# Editing a nanobody against a 4-fold beta flower protein

The surface this nanobody covers is made almost entirely of loops, with aromatic and charged side chains lying close together. It belongs to a 4-fold beta flower domain-containing protein from Hyphomicrobiales. All structures and binding outcomes here are computed predictions, not measurements.

Target sequence: MEPLYDRQGRVRAWLQEEHGRIISLQGCHLASIEGHSVYDRFGQHIGWWKNGHMRNSRGAVVVWAADAFGLGVIRPPLLPPPAEPTAPHVAATWQTRSTPPAHPARSASWAVEFPF

Starting nanobody: QVQLQESGGGLVQAGGSLRLSCAASGRTSSLSLVGWFRQAPGTEREFVAAIYVSSGSTYYADSVKGRFTISIDKAKNTVYLQMNSLKPEDTAVYYCAAISDDSSGNSYLYWGQGTQVTVSS

The predicted pose of the binder on its target:
């Protein structure tokens, strides 16, 4: 899985790329990526995915992969990732999806809070 | 297994407030996401609000943003929906829903029985 880093260069989540899933450090399914949209497990739109990173409703960077670009923020040094979770499971999710809101302008800022 | 029990529904005039409660019992340490849905007669069940248990992050349907607030009291295993500035179109049965993740990685969706909210004009 691909590590996803926070504003401090620490791994806060894993990207399971083949399934478009954001996975907790403990192996729990947190969110799904479908095209440029990020949905929670109730199918509600909670952010946008583009260029290897997630942004929230204020356009601020939430998490980023090491190969991400277009962040508009200073990249911290990367800290070593923890061990990958041993076997993240396919979780039951709500099948319907809310309509994505209008994409906000990108912000040159980090998200204040981790949304999971 | 998790059991969800809603309470706090009732009749209120437009512009009024209600607070719904969803008490969770059973294996509540595995809860990861809790939310509220509602269903008016002749319509599909629709999302209202959700909260991630670990982070406390909240999400709302556009129709309720700024009027409703979801919160959690982890000590009581209870999720609340504070509903302010109520409108007749908020009239529905409100359901609590929860996702739990077990130690084997299976996920389960649980529903409460629902509580009626009626907003009169």
């Amino acid at each position: 899985m691909e590590p996803l880093y926070d504003r401090q260069g620490r791994v806060r989540a894993w990207l399971q790329e083949e399934h478009g899933r954001i996975i907790s450090l403990q192996g729990c399914h947190l969110a799904s990526i479908e095209g440029h949209s990020v949905y929670d497990r109730f199918g509600q739109h909670i952010g946008w995915w583009k260029n290897g990173h997630m942004r929230n409703s204020r356009g601020a960077v939430v998490v980023w992969a090491a190969d991400a670009f277009g962040l508009g923020v200073i990249r911290p040094p990367l800290l070593p990732p923890p061990a990958e979770p041993t076997a993240p499971h396919v979780a039951a999710t709500w099948q319907t999806r809310s309509t994505p809101p209008a994409h906000p302008a990108r912000s040159a800022s980090w998200a204040v809070e981790f949304p999971f | 297994q998790v059991q969800l029990q809603e309470s706090g529904g009732g009749l209120v005039q437009a512009g009024g407030s209600l607070r719904l409660s969803c008490a969770a019992s059973g294996r509540t340490s595995s809860l990861s996401l809790v939310g509220w849905f509602r269903q008016a007669p002749g319509t599909e069940r629709e999302f209202v609000a959700a909260i991630y248990v670990s982070s406390g992050s909240t999400y709302y349907a556009d129709s309720v943003k700024g009027r409703f607030t979801i919160s959690i009291d982890k000590a009581k295993n209870t999720v609340y929906l504070q509903m302010n500035s109520l409108k007749p179109e908020d009239t529905a049965v409100y359901y609590c829903a929860a996702i739990s993740d077990d130690s084997s990685g299976n996920s389960y969706l649980y529903w409460g029985q629902g509580t009626q909210v009626t907003v009169s004009s």

Residues are numbered sequentially along each chain, not by an antibody scheme. At the start, the target's Phe42 is surrounded by the binder's Leu33, Phe37, Phe47, Ala50, Ala97 and Ile99, drawn from the framework and all three binding loops, CDR1 to CDR3. The target's Asp40 and Arg41 lie beside it, and its Trp94 rests against the framework.

Every edit is made in the binder, and each design is compared with the parent sequence, the best one found up to that point.

## CDR1 and the target's Phe42

The first design changes glycine 35 to aspartate, and compared with the parent sequence it shows a large predicted loss of affinity. Gly35 only grazes the target's Phe42, and with aspartate the complex has no reliable pose. A carboxylate is costly to bury, so it probably fits poorly beside a ring enclosed by nonpolar groups.

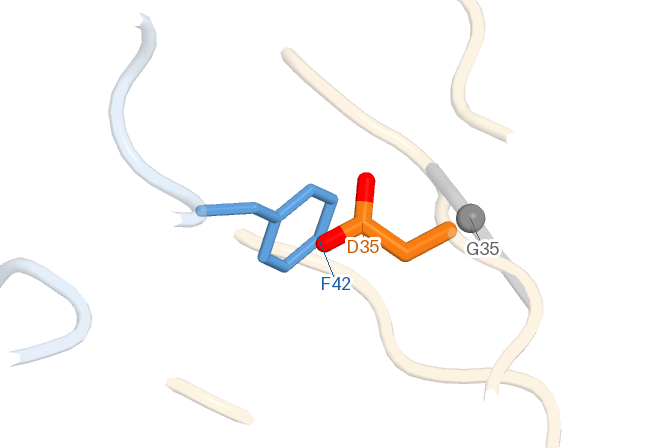
Glycine 35 to aspartate, laid onto the parent's pose near the target's Phe42, with the old residue gray, the new one orange and the target blue. Throughout, dashed lines are the polar contacts of just the one model drawn; the text counts only contacts that most of the models share.

## CDR3 and the loops it faces

With glycine 105 to phenylalanine, the binder is predicted to grip the target less well. The glycine lightly touches the target's Val90, whereas the ring lies against Pro88 and His89. Added contact need not help: this stretch of CDR3 may depend on the backbone freedom that glycine allows.

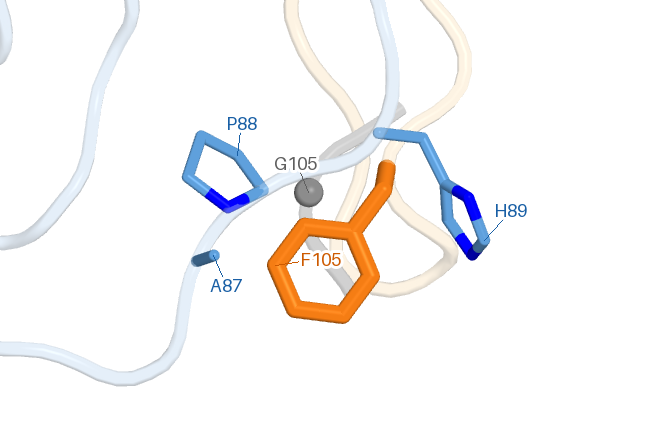
Glycine 105 to phenylalanine beside the target's Ala87, Pro88 and His89.

When aspartate 101 to tryptophan is introduced, the modelled complex is much weaker. Asp101 rests on the target's Cys28 and forms a salt bridge, a pairing of opposite charges, with its Arg41. Tryptophan keeps Cys28 and reaches Gln26, while the binder's Leu33 picks up the target's Asp40. These additions apparently cannot replace the charge pair.

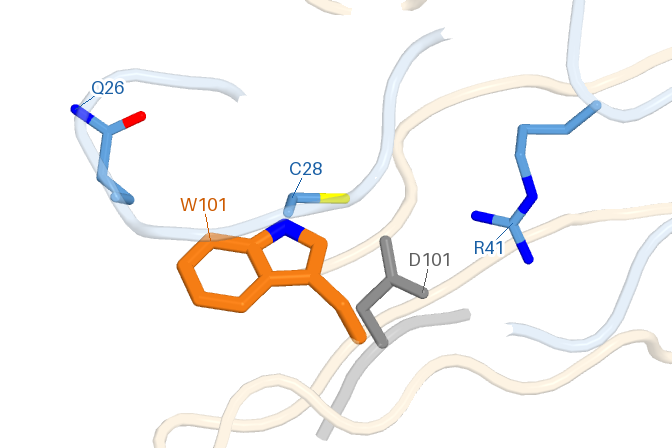
Aspartate 101 to tryptophan with the target's Gln26, Cys28 and Arg41.

## CDR2 and the target's Asp40 and chain end

Changing tyrosine 52 to aspartate together with isoleucine 99 to valine pushes predicted binding sharply downward. In the parent sequence, Tyr52 lies against the target's Asp40 and Phe116, and Ile99 of CDR3 against Arg41 and Phe42. The edited binder finds no dependable pose. Aspartate could repel Asp40 and valine offers less nonpolar surface, but their effects cannot be separated.

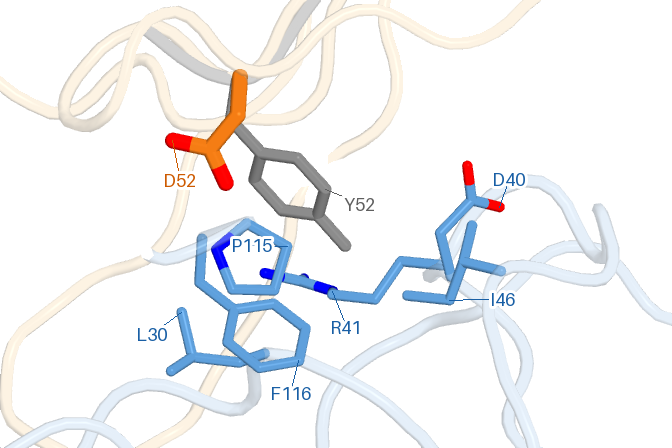
Tyrosine 52 to aspartate, laid onto the parent's pose among target residues including Asp40, Pro115 and Phe116.

For tyrosine 59 to arginine, the prediction is a tighter binder than the parent sequence. Tyr59 leans on the target's Ile46 and hydrogen bonds to the backbone of Pro115. Arginine preserves both interactions and adds a salt bridge with Asp40. Its long stem can pack while its tip supplies a positive charge, which likely explains the gain. This design becomes the parent sequence.

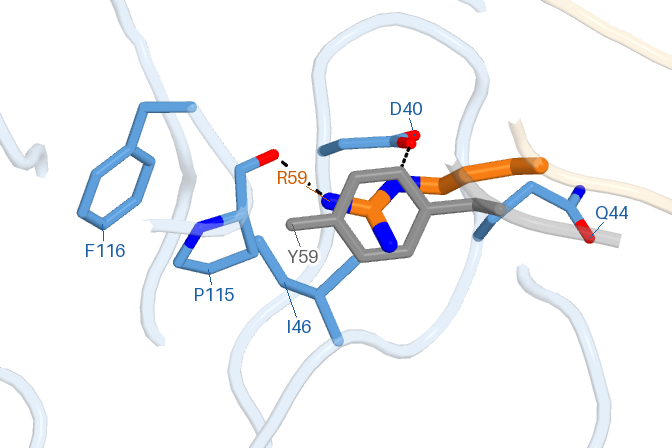
Tyrosine 59 to arginine near the target's Asp40, Ile46 and Pro115.

The design combining serine 57 to phenylalanine with serine 104 to aspartate is expected to gain affinity. Neither serine has a lasting target contact. Phe57 now packs against the target's Glu113 and Pro115, while Asp104 in CDR3 merely brushes Pro88. The binder's Ser55 gains a hydrogen bond to the Phe116 backbone and its Leu109 meets Trp94, though its Tyr52 loses a hydrogen bond to the Pro115 backbone. Aromatic rings sit well on proline, but this design alone cannot divide the credit. Both edits are carried forward.

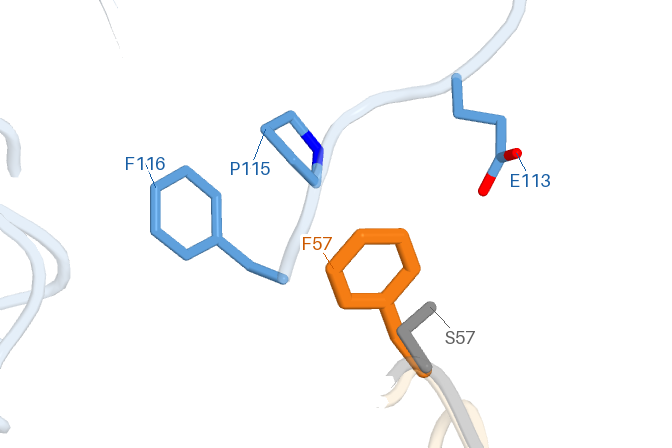
Serine 57 to phenylalanine with the target's Glu113, Pro115 and Phe116.

## Contacts along CDR3 and CDR2

Relative to the parent sequence, the binder carrying isoleucine 99 to valine and glycine 105 to glutamine shows a steep drop in computed affinity. Valine still meets the target's Arg41 and Phe42. Glutamine, like glycine, makes only glancing contacts, drifting from Gly27, Cys28 and His29 toward Ala87 and His89. The binder's Phe37 and Arg45 both lose the target's Trp94, suggesting a disturbed fit that either edit could cause.

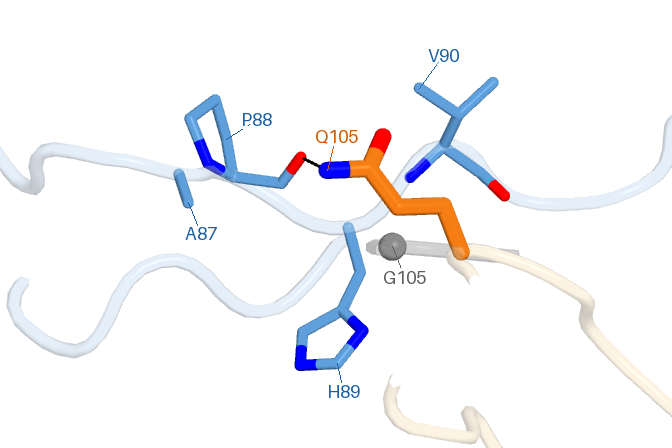
Glycine 105 to glutamine near the target's Ala87, Pro88, His89 and Val90, with the old binder laid onto the new pose.

With arginine 59 back to tyrosine, the modelled grip is far worse. Tyrosine touches and hydrogen bonds to the target's Asp40, but the salt bridge disappears along with the Ile46 and Pro115 contacts. A new hydrogen bond from the binder's Gly105 backbone to the target's His89 does not compensate. A neutral partner seems to serve Asp40 less well than a positive one.

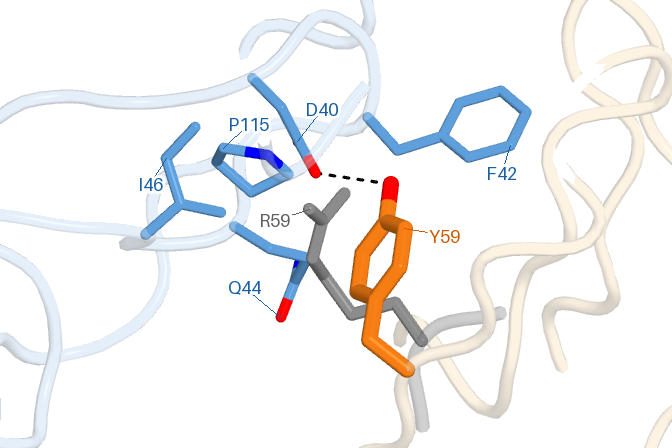
Arginine 59 to tyrosine near the target's Asp40, Ile46 and Pro115.

When serine 107 to glycine is introduced, the predicted complex is tighter. Ser107 makes backbone-to-backbone hydrogen bonds with the target's Val90 and Ala92, and its side chain also bonds to the Ala92 backbone. Glycine keeps only the backbone pairing, so the contacts do not explain the gain. Perhaps the chains settle together more easily without a side chain. The edit joins the parent sequence.

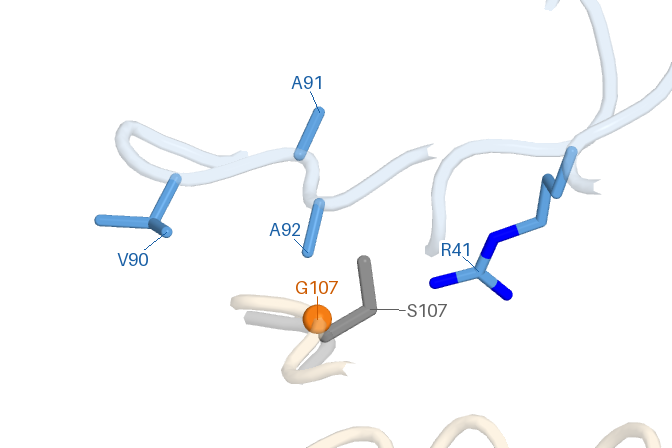
Serine 107 to glycine alongside the target's Arg41, Val90, Ala91 and Ala92.

## The side chains at positions 59, 57 and 104

Changing arginine 59 to glutamate drives computed binding far downward. A negative charge now sits close to the target's Asp40, where the salt bridge was. Glutamate touches Gln44 instead of Ile46 and Pro115, and the binder's Ser55 loses its bond to Phe116. Together with the tyrosine results, this points to a preference for positive charge.

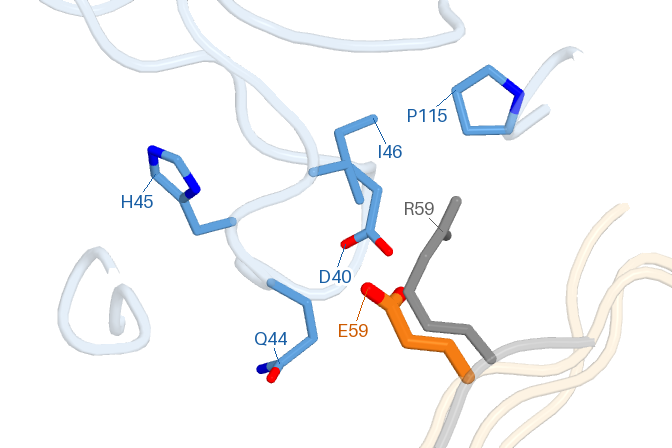
Arginine 59 to glutamate among the target's Asp40, Gln44, Ile46 and Pro115.

Phenylalanine 57 to aspartate gives a binder predicted to be much looser than the parent sequence. The ring's packing on the target's Glu113 and Pro115 gives way to a faint touch on Phe116. The binder's Ser55 bond is lost, its Arg59 trades Ile46 for packing on Pro115, and its Asn106 stops packing on Val90, though its Leu33 gains Arg41. A short acid probably covers proline poorly and may be repelled by Glu113.

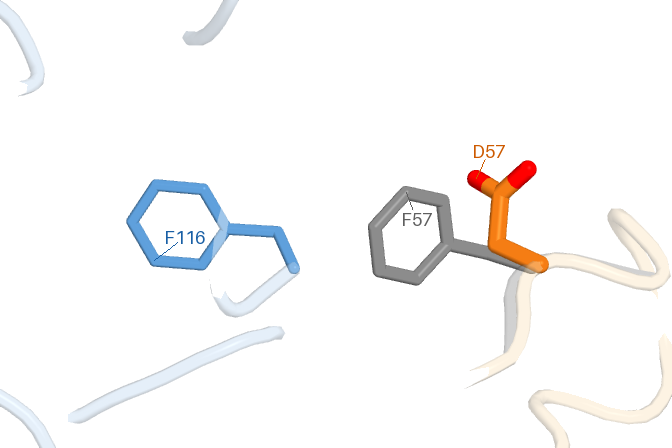
Phenylalanine 57 to aspartate near the target's Phe116, with the old binder laid onto the new pose.

The aspartate 104 to asparagine design is expected to keep about the affinity of the parent sequence, which stays unchanged. Both side chains just skim the target's Gly27, Thr86 and Pro88. The charge therefore seems unimportant, which suggests, without proving it, that Phe57 contributed more to the earlier paired gain.

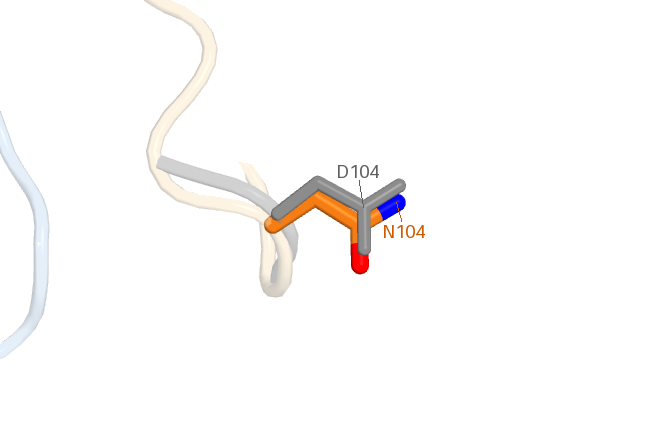
Aspartate 104 to asparagine, with no target residue close enough to be drawn.

## Around the target's Phe116 and Phe42

Against the parent sequence, the binder carrying tyrosine 52 to phenylalanine shows a large loss of modelled affinity. The ring keeps the target's Phe116 and adds Leu30, but the pose shifts. The framework's Phe37 and Arg45 leave Trp94, and its Phe47 leaves Phe42, which the binder's Leu109 now touches. Only a hydroxyl is removed, and it has no steady hydrogen bond to the target in the parent, so its apparent importance is unexplained.

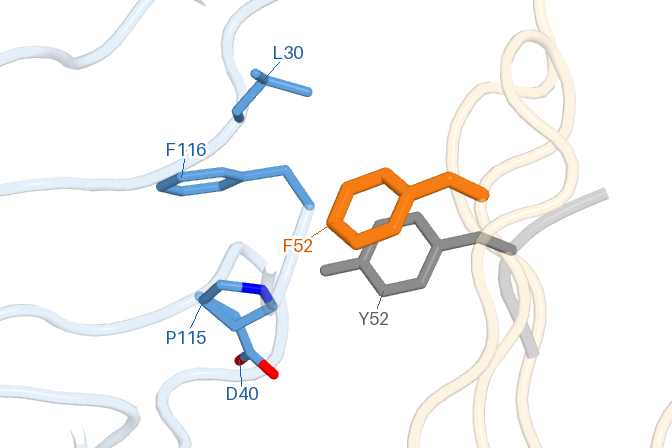
Tyrosine 52 to phenylalanine with the target's Leu30, Asp40, Pro115 and Phe116.

With isoleucine 99 to tyrosine, the predicted grip is worse. Tyrosine retains the target's Arg41 and Phe42, packs on Ala92, and hydrogen bonds to the backbone of Arg41, Ala92, Thr93 and Trp94. However, the binder's Gly107 loses its backbone bond to Val90. The larger side chain may win its contacts by prying at the neighboring backbone pairing.

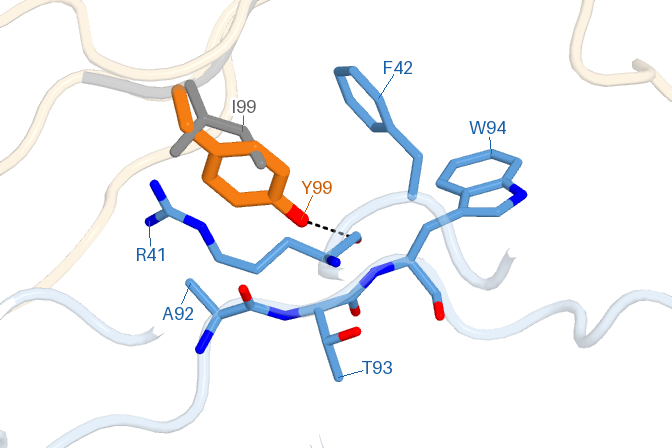
Isoleucine 99 to tyrosine among the target's Arg41, Phe42, Ala92, Thr93 and Trp94.

When phenylalanine 57 to methionine is introduced, the computed complex is far weaker. Methionine stays on the target's Pro115 but exchanges Glu113 for Phe116. Since both this flexible nonpolar chain and aspartate fall short, the site appears to prefer a flat, rigid ring.

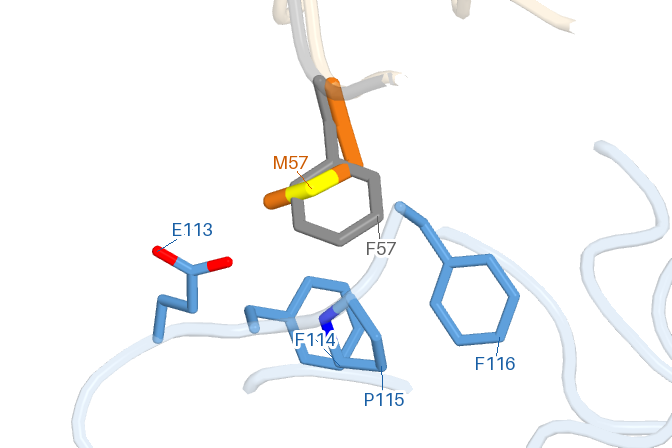
Phenylalanine 57 to methionine along the target's Glu113, Phe114, Pro115 and Phe116.

Changing serine 55 to phenylalanine sends predicted binding steeply down. Serine's hydrogen bond to the target's Phe116 backbone is replaced by packing on Ser24 and Leu30, and the binder moves. Its Tyr52 gains Leu30 and its Leu33 gains Arg41, but the framework again loses contacts with Trp94 and Phe42. The bulky ring seems to draw the binder away from its central contacts.

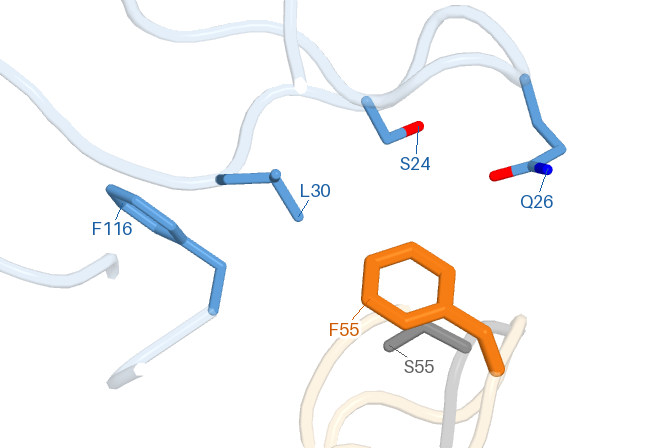
Serine 55 to phenylalanine near the target's Ser24, Leu30 and Phe116, with the old binder laid onto the new pose.

For isoleucine 99 to glutamine, the forecast is a much looser binder than the parent sequence. Isoleucine packs against the target's Arg41 and Phe42, while glutamine leaves no trustworthy pose. A polar amide is probably a poor neighbor for the enclosed ring. Taken with tyrosine, this suggests that both size and nonpolar character matter here.

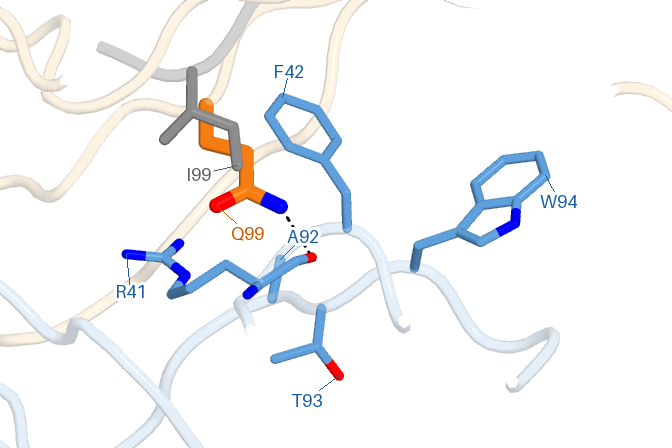
Isoleucine 99 to glutamine near the target's Arg41, Phe42, Ala92 and Trp94.

The design with serine 55 to glycine and glycine 107 to tyrosine is expected to lose a great deal of affinity. The parent has Ser55 bonded to the target's Phe116 backbone and Gly107 paired with Val90 and Ala92, but the edited binder has no convincing pose. Losing the hydroxyl or crowding the backbone pairing could each be responsible.

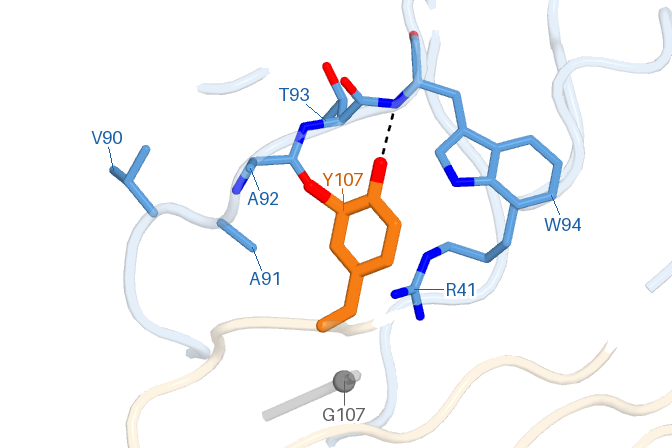
Glycine 107 to tyrosine near the target's Arg41, Val90, Ala92 and Trp94.

## What the target wants from a binder

The best design carries serine 57 to phenylalanine, tyrosine 59 to arginine, serine 104 to aspartate and serine 107 to glycine. It is predicted to bind far better than the starting nanobody, and its interface is modelled with confidence.

Final nanobody: QVQLQESGGGLVQAGGSLRLSCAASGRTSSLSLVGWFRQAPGTEREFVAAIYVSSGFTRYADSVKGRFTISIDKAKNTVYLQMNSLKPEDTAVYYCAAISDDSDGNGYLYWGQGTQVTVSS

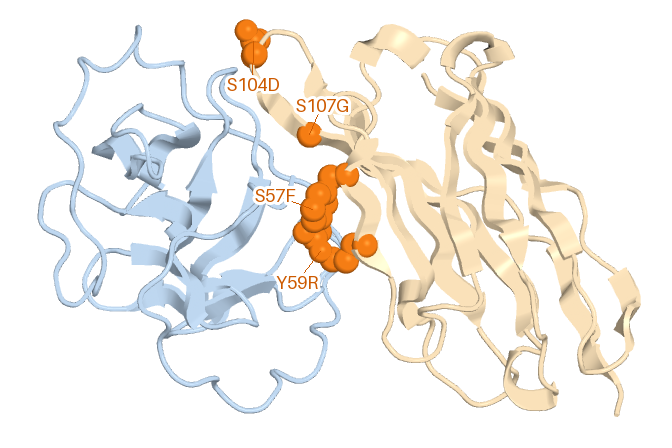
The whole final complex, with the target pale blue, the binder pale orange and the side chains that differ from the start shown as orange spheres.

The predictions favor a nonpolar enclosure for the target's Phe42, with isoleucine at binder position 99 and glycine kept at 35. The binder's Phe37, Arg45, Leu109 and Trp111 cover the neighboring Trp94. On the charged residues beside Phe42, the favored partners are complementary: binder Arg59 for target Asp40, and binder Asp101 for target Arg41.

At the target's chain end, the models prefer an aromatic ring at binder position 57 over Pro115, with Tyr52 and the small, polar Ser55 meeting Phe116. In CDR3 they favor glycine at 105 and at 107, where the backbone pairs with the target's Val90 and Ala92. Position 104 accepts aspartate or asparagine about equally.

The predictions argue against acidic residues at binder positions 35, 57 and 59, a polar or oversized residue at 99, and bulky rings at 55, 101 and 105. New contacts tend not to pay when they cost a salt bridge, the backbone pairing, or the framework's hold on the target's Phe42 and Trp94.